A phenylalanine lies among proline, valine, alanine and isoleucine side chains on a helical face of the target, a GYD domain-containing protein from Hyphomicrobiales. A 63-residue minibinder was varied against this protein. All structures and binding effects described here were computed, and none of the binders was made or assayed.

Target sequence: MSKYLITGTTTPEFASAMLSKPQNRFDVAKPFFDQVGVEIIEIFYTSGSAPNMFMICSGDSDAKVEALTNITYATGTYRDLSWSRIYSAQEYKEMFEYGHKIMDGYVSALAASEG

Starting binder: DELRKAIREIFAEGLKNFFEYVKNEGDEDHKELLRELLKVYNKQYGSEVESPVLTEEILKVIS

Folding the sequences together gives this model.
Amino acid sequence: MSKYLITGTTTPEFASAMLSKPQNRFDVAKPFFDQVGVEIIEIFYTSGSAPNMFMICSGDSDAKVEALTNITYATGTYRDLSWSRIYSAQEYKEMFEYGHKIMDGYVSALAASEG
Amino acid sequence: DELRKAIREIFAEGLKNFFEYVKNEGDEDHKELLRELLKVYNKQYGSEVESPVLTEEILKVIS
Repeated sequence: MSKYLITGTTTPEFASAMLSKPQNRFDVAKPFFDQVGVEIIEIFYTSGSAPNMFMICSGDSDAKVEALTNITYATGTYRDLSWSRIYSAQEYKEMFEYGHKIMDGYVSALAASEG
Repeated sequence: DELRKAIREIFAEGLKNFFEYVKNEGDEDHKELLRELLKVYNKQYGSEVESPVLTEEILKVIS
């Protein structure tokens, strides 16, 4: 299972809809995300900044997260919306441990052109 | 094009499964989301394929 950060900027239309009919967007979206195979872990909103929505989720497919991002964007509730893979501090260390192990085998373009 | 087809198939399958959730367990907020998602799906793909979940049964749930 991978972790993802979905980041977006809500539109004024989103704010208007939420003022008219307040919703917990976690509760509303969770069943659909679950049926696609992506678990919402948490959604945070900030005031007065862009981006102002941050969602942490987990899943086993980048394509599913891309689909959910596109679907959500197509509703017109976000001015921008994107995702990235995210890693724990331990996972990030492990990536560098691998790099450390193999780094002597890499010849940069600069080094290659001098040889 | 392969990515667009995959996204469409993920969306269609998700909608089908979400409809069953909404029918059996969903509240009014879930019904509203289903209506919104069906509108998006039909706008994006309605000229290409039949809606995978548009039936009298769905209309009753979201009405």

The starting binder could not be placed on the target with confidence. Each mutant was built from the best design so far and compared with it. All changes refer to the binder, and target residues are identified as such.

L3→K, near the start of the first helix, was predicted to strengthen binding greatly. The binder now took up a defined position, with K3 lying against target E66 and forming a salt bridge to it. A positive charge probably suited this acidic spot better than leucine did, although removing an exposed hydrophobic group may also have helped. The change was kept.

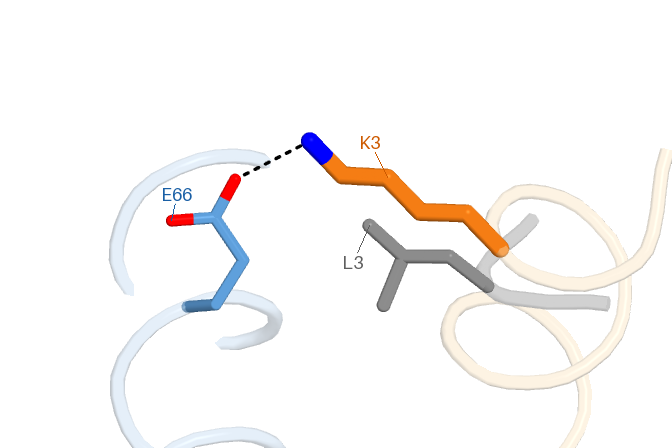
L3→K beside target E66, with the old side chain in gray, the new one in orange and the target residue in blue. Dashes in these pictures mark polar contacts in a single prediction; the text follows the consensus of the predictions, so the two can differ.

For Y21→R, toward the other end of the first helix, the predicted effect was strongly negative. The tyrosine had rested on target P31, whereas the arginine mutant had no reliable binding mode. Aromatic rings stack well on proline, and a flexible, charged chain was probably a poor substitute.

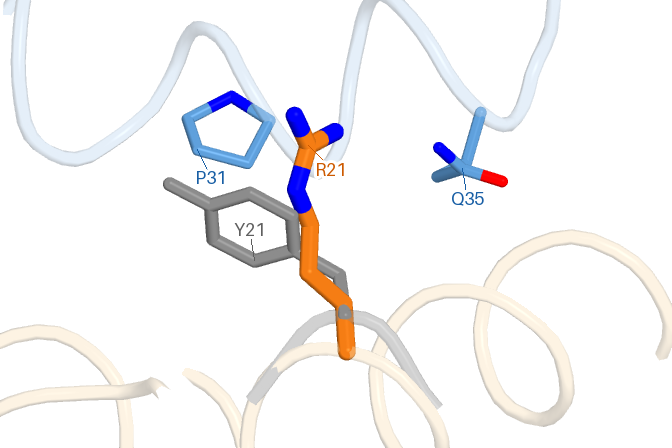
Y21→R with target P31 and Q35.

N17→H + F18→R + D29→N + E36→M was predicted to weaken binding severely. In the first helix, N17 had touched target Q35 and F18 had covered target P31 and F32. In the second, D29 had hydrogen-bonded to target Q23 and touched target V28, while E36 had met target T75. The mutant's placement was uncertain. Putting a charge at nonpolar position 18 was a plausible cause, but was not tested alone.

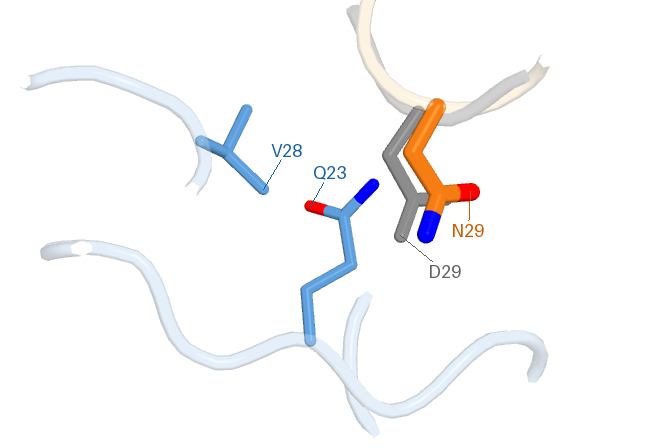
D29→N with target Q23 and V28, the mutant superimposed on the earlier design's pose.

F11→R, midway along the first helix, had a large negative predicted effect. F11 had sat against target F32 and I71, and no dependable complex emerged with arginine in its place. These two hydrophobic side chains presumably offered nothing to compensate for burying a charge.

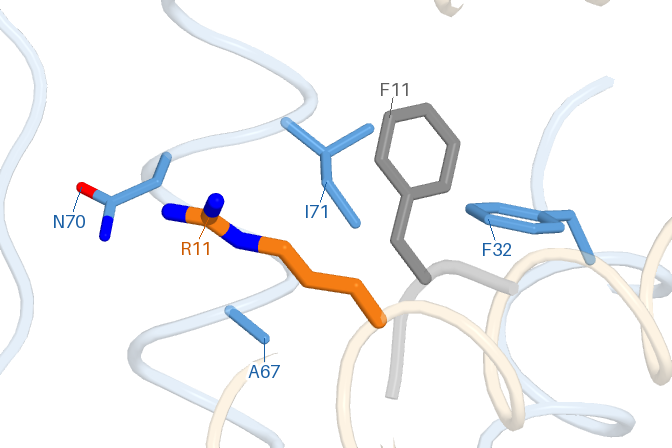
F11→R overlaid on the earlier design's pose, with target F32, A67, N70 and I71.

With K3→R + F11→W + L33→F + E36→R, binding was predicted to weaken sharply. The original residues had contacted target E66 (from K3), F32 and I71 (from F11), V28 (from L33) and T75 (from E36), but the mutant could not be positioned reliably. Larger side chains at 11 and 33 may have crowded the interface, though the charge reversal at 36 could also have contributed.

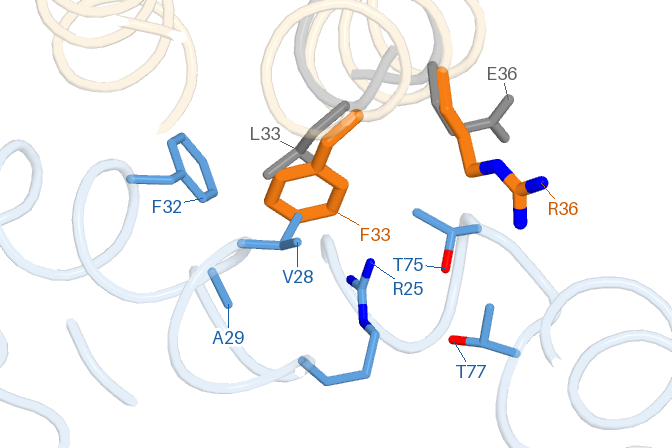
L33→F and E36→R among target R25, V28, F32 and T75.

The predicted effect of I10→K + N17→Q + H30→W + L33→F was strongly negative. I10 had fitted against target A63, K64 and A67, and H30 had hydrogen-bonded to the backbone of target D27 while touching target V28 and P31. N17 and L33 had met target Q35 and V28, respectively. No convincing arrangement remained, perhaps because of the charge at 10 or the added bulk around target V28.

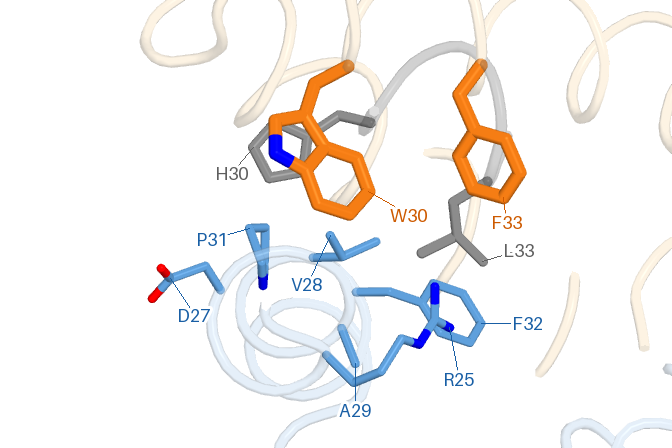
H30→W and L33→F superimposed on the earlier design's pose, near target D27, V28, P31 and F32.

Y21→W was predicted to strengthen binding. Like the tyrosine before it, the tryptophan lay on target P31, and it gained no new partner. Its broader ring probably covered the proline more fully, a reading consistent with the poor result for arginine here. W21 joined K3 in the best design so far.

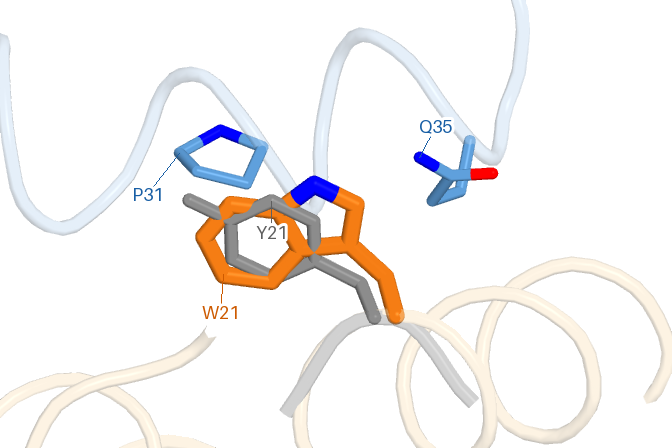
Y21→W with target P31 and Q35.

K3→R left predicted binding essentially unchanged. In the design carrying W21, K3 only grazed target E66, and arginine made no lasting contact. The earlier gain at this position may therefore have reflected general charge or the loss of leucine more than one particular salt bridge. Lysine was retained.

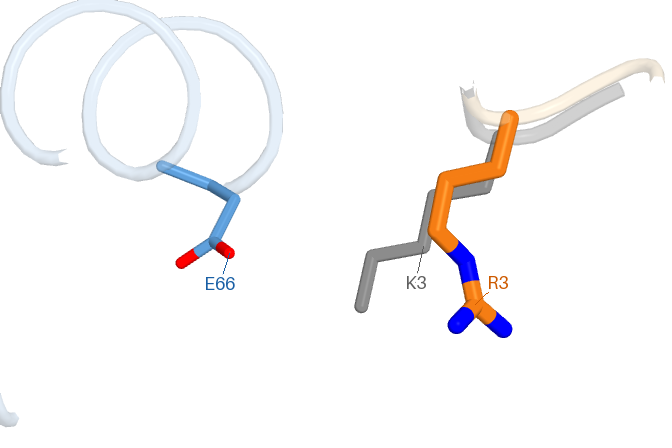
K3→R with target E66.

For E32→D, in the second helix, the predicted effect was neutral. Both acids formed a salt bridge with K21, in a loop of the target. The flexible lysine could apparently accommodate a partner shorter by one methylene group. The best design so far kept its glutamate.

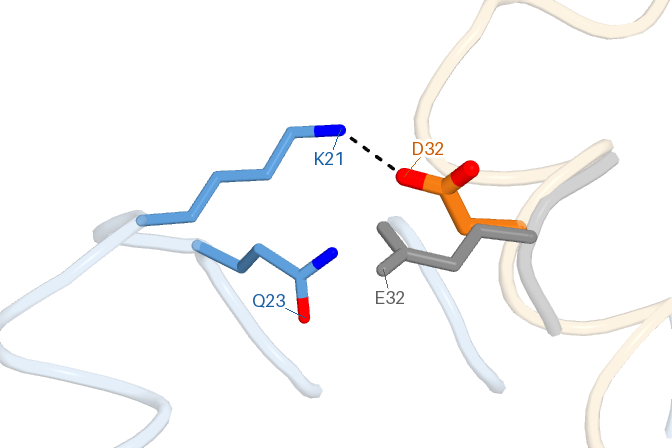
E32→D with target K21 and Q23.

E32→Y was predicted to weaken binding. The salt bridge to target K21 disappeared, the tyrosine found no stable partner, and binder E36 lost its contact with target T75. Taken with the tolerance of aspartate, this suggested that negative charge mattered more than exact length at position 32.

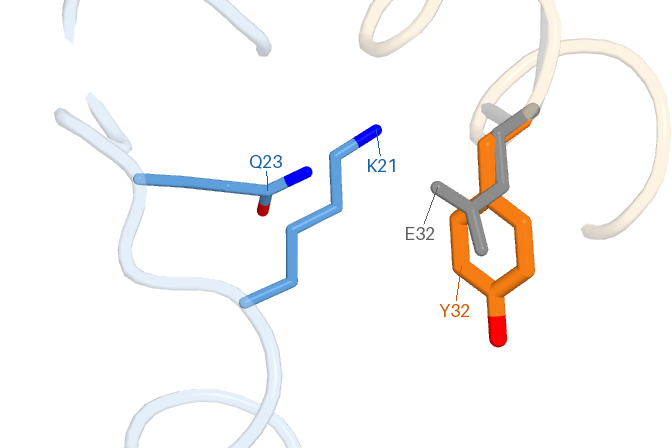
E32→Y with target K21 and Q23.

K3→M + I7→P + E32→S + E36→D had a strongly negative predicted effect. Position 3 exchanged a glancing contact with target E66 for equally faint ones with target D62 and A63. Proline only brushed target A67, on which I7 had rested, and the shorter residues at 32 and 36 no longer held target K21 and T75. Proline may also have distorted the first helix, but its share of the loss could not be separated.

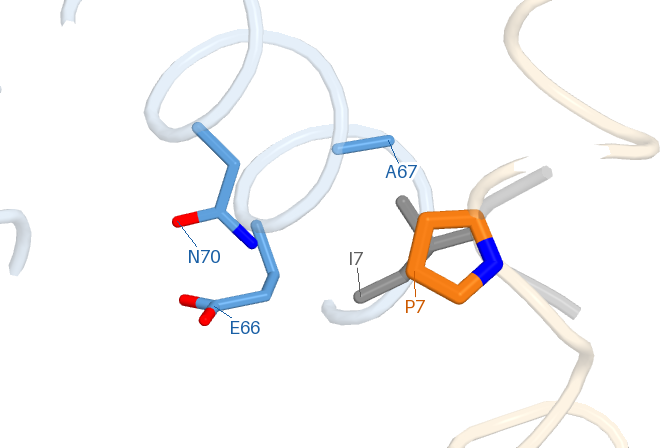
I7→P with target E66, A67 and N70.

I10→L, in the first helix, was predicted to weaken binding greatly. Leucine still touched target K64 and A67 but lost target A63, and the distant salt bridge from binder E32 to target K21 also broke. Because the two residues differ only in branching, the result suggested a shape-sensitive fit in which a local mismatch shifted the whole binder.

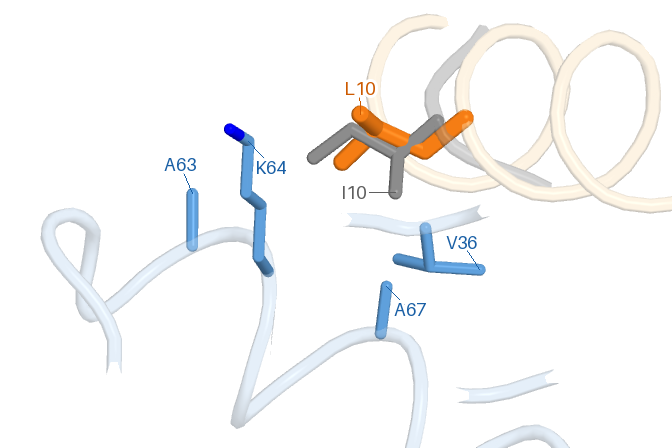
I10→L among target V36, A63, K64 and A67.

For N17→E + H30→F + L37→M + V40→T, the predicted effect was large and negative. N17 had met target Q35, H30 had bonded to the backbone of target D27, L37 had lain on target F32, and V40 had covered target A74 and T75. The mutant lacked a well-defined position. Phenylalanine cannot supply histidine's side-chain hydrogen bond, and threonine is more polar than valine, but any of the changes could have been responsible.

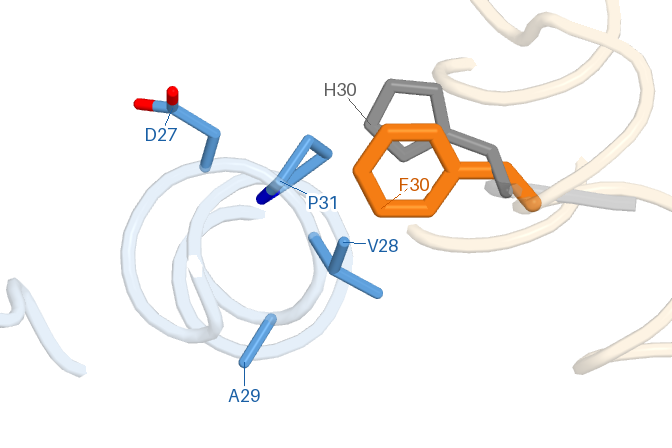
H30→F overlaid on the earlier design's pose, with target D27, V28, A29 and P31.

F11→V made no appreciable difference to predicted binding. Valine kept target I71 and traded target F32 for A67. Meanwhile, binder L15 reached target F32, and binder I7 gained target A63 and E66. Closer packing by these neighbors seemed to make up for the missing ring. The change was not carried forward.

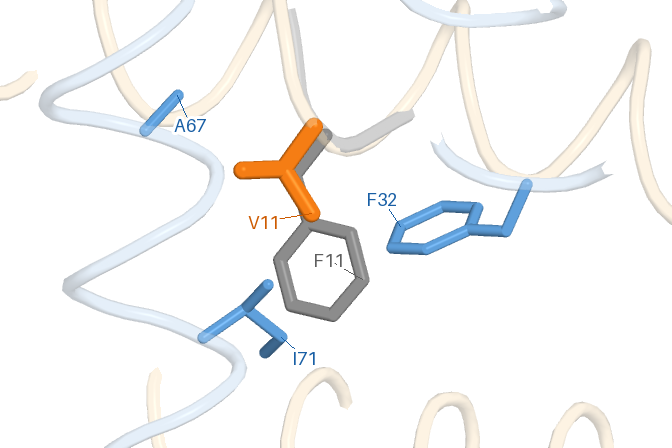
F11→V with target F32, A67 and I71.

The predicted effect of F11→Y was negative. Tyrosine stayed on target I71 but lost target F32, without the compensating contacts seen with valine. Its hydroxyl was probably unwelcome in this nonpolar patch, a milder version of the problem inferred for arginine.

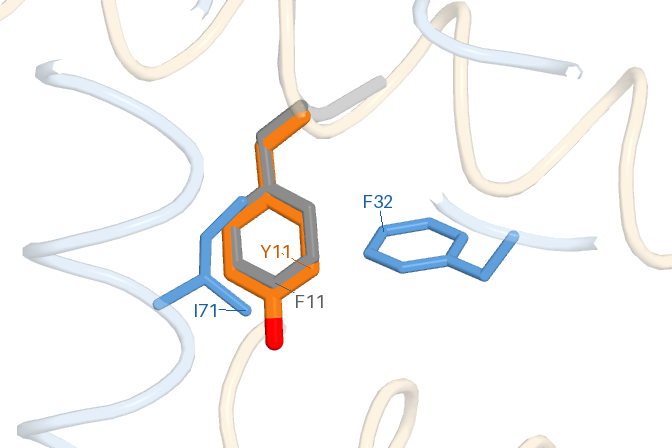
F11→Y with target F32 and I71.

L37→V, in the second helix, was predicted to weaken binding substantially. Valine retained target F32 and added target I71, and binder F18 and W21 both gained target Q35. However, binder F11 came away from target F32, as did binder E36 from target T75. The shorter, β-branched residue may have altered how the helices sat, but these mixed contacts did not explain the size of the loss.

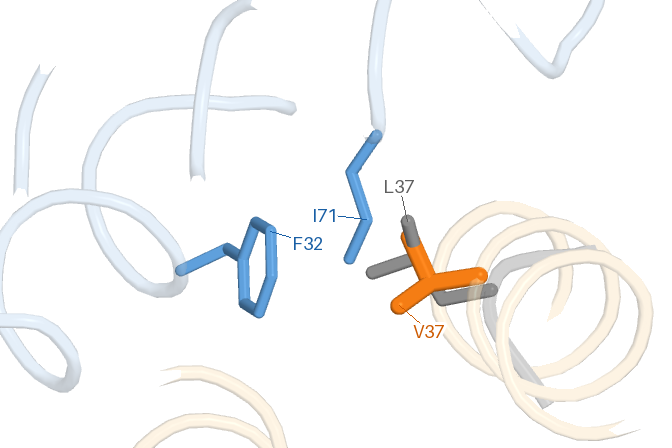
L37→V with target F32 and I71.

I7→M + F11→M + L15→F + F18→M, all along the first helix, had a severely negative predicted effect. I7 had contacted target A67, while F11 and F18 had flanked target F32 and L15 had just skimmed it. No trustworthy placement was found for the mutant. Since every replacement was nonpolar, hydrophobicity alone appeared insufficient, and the flexible methionines may have presented a less defined surface.

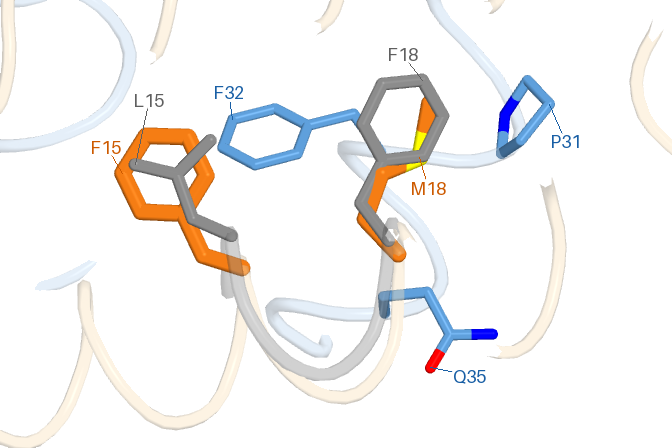
F18→M and L15→F with target P31, F32 and Q35.

With I10→Q + G14→L + W21→S + L37→Y, binding was predicted to weaken greatly. I10, W21 and L37 had made contacts around target A67, P31 and F32, respectively, and G14 had lain just within reach of target F32, Q35 and V36. The mutant's orientation was unresolved. Leucine may not have fitted where glycine had been, but the other changes all affected positions already found to be sensitive.

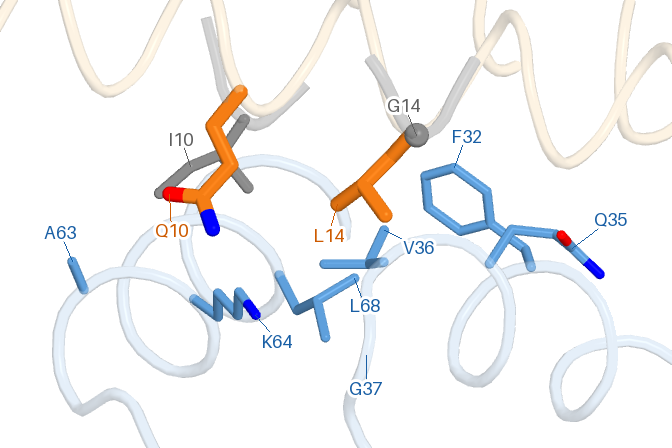
I10→Q and G14→L superimposed on the earlier design's pose, near target F32, Q35, V36, A63 and K64.

I7→L + F11→L + L33→E + K43→R was predicted to strengthen binding. L7 extended the contact with target A67 to A63 and E66. L11 kept target I71 and exchanged target F32 for A67, while binder L15 settled on target F32, much as it had with valine at 11. E33 preserved the contact with target V28 and added a salt bridge to target R25. R43 hydrogen-bonded to the backbone of target A74, whereas K43 had lacked a regular partner.

Elsewhere, binder F18 gained target Q35 and binder L37 gained target I71, while binder D29 and E36 parted from target Q23 and T75, respectively. The new polar bonds and the repacking could both have helped, and no change was isolated. All four were kept.

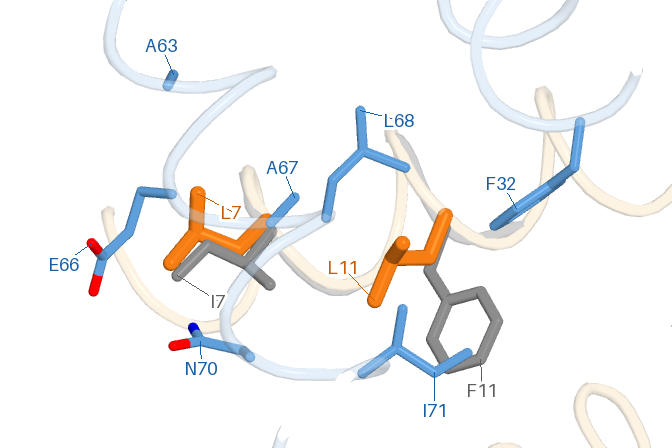
I7→L and F11→L among target F32, A63, E66, A67 and I71.

The best design overall carried L3→K + I7→L + F11→L + Y21→W + L33→E + K43→R. Its interface was modelled with confidence, and it was predicted to bind far more strongly than the starting binder.

Final binder: DEKRKALREILAEGLKNFFEWVKNEGDEDHKEELRELLKVYNRQYGSEVESPVLTEEILKVIS

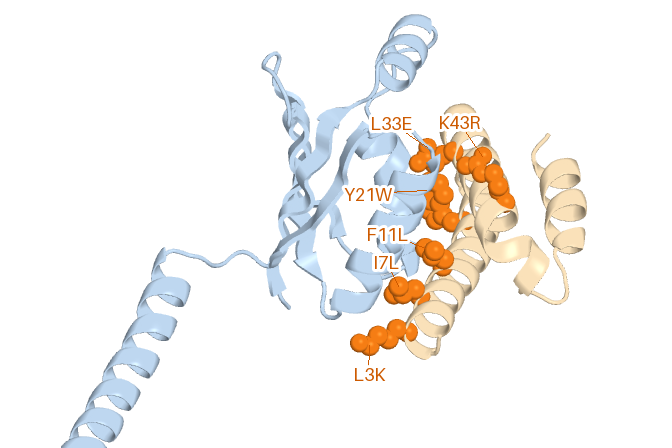
The whole final complex, with the target in pale blue, the binder in pale orange and the side chains that differ from the start as orange spheres.

Taken together, the predictions favored two binder helices presenting a closely fitted nonpolar face to target P31, F32, A67 and I71. Binder L15, F18 and L37 surrounded target F32, while L7, I10 and L11 covered the target helix from A63 to I71. Shape counted, with isoleucine much preferred to leucine at 10 and leucine to valine at 37. Position 11 accepted phenylalanine, valine or, alongside other changes, leucine. Position 21 did best with a broad aromatic ring over target P31.

Around this core, the predictions favored complementary polar groups: a basic residue at binder position 3, near target E66, and an acid at 32 for target K21, which binder D29 also engaged in the final complex. That complex further paired binder E33 with target R25, bonded binder H30 and R43 to the target backbone at D27 and A74, and set binder N17 against target Q35 and binder V40 and Q44 against target A74, although these contributions were not tested singly.

The predictions argued against charge or a hydroxyl at binder position 11, arginine at 21, loss of the acid at 32 and altered branching at 10 or 37. On the weaker evidence of combined changes, they also disfavored proline in the first helix, bulk at 14, and replacement of binder F18 or H30.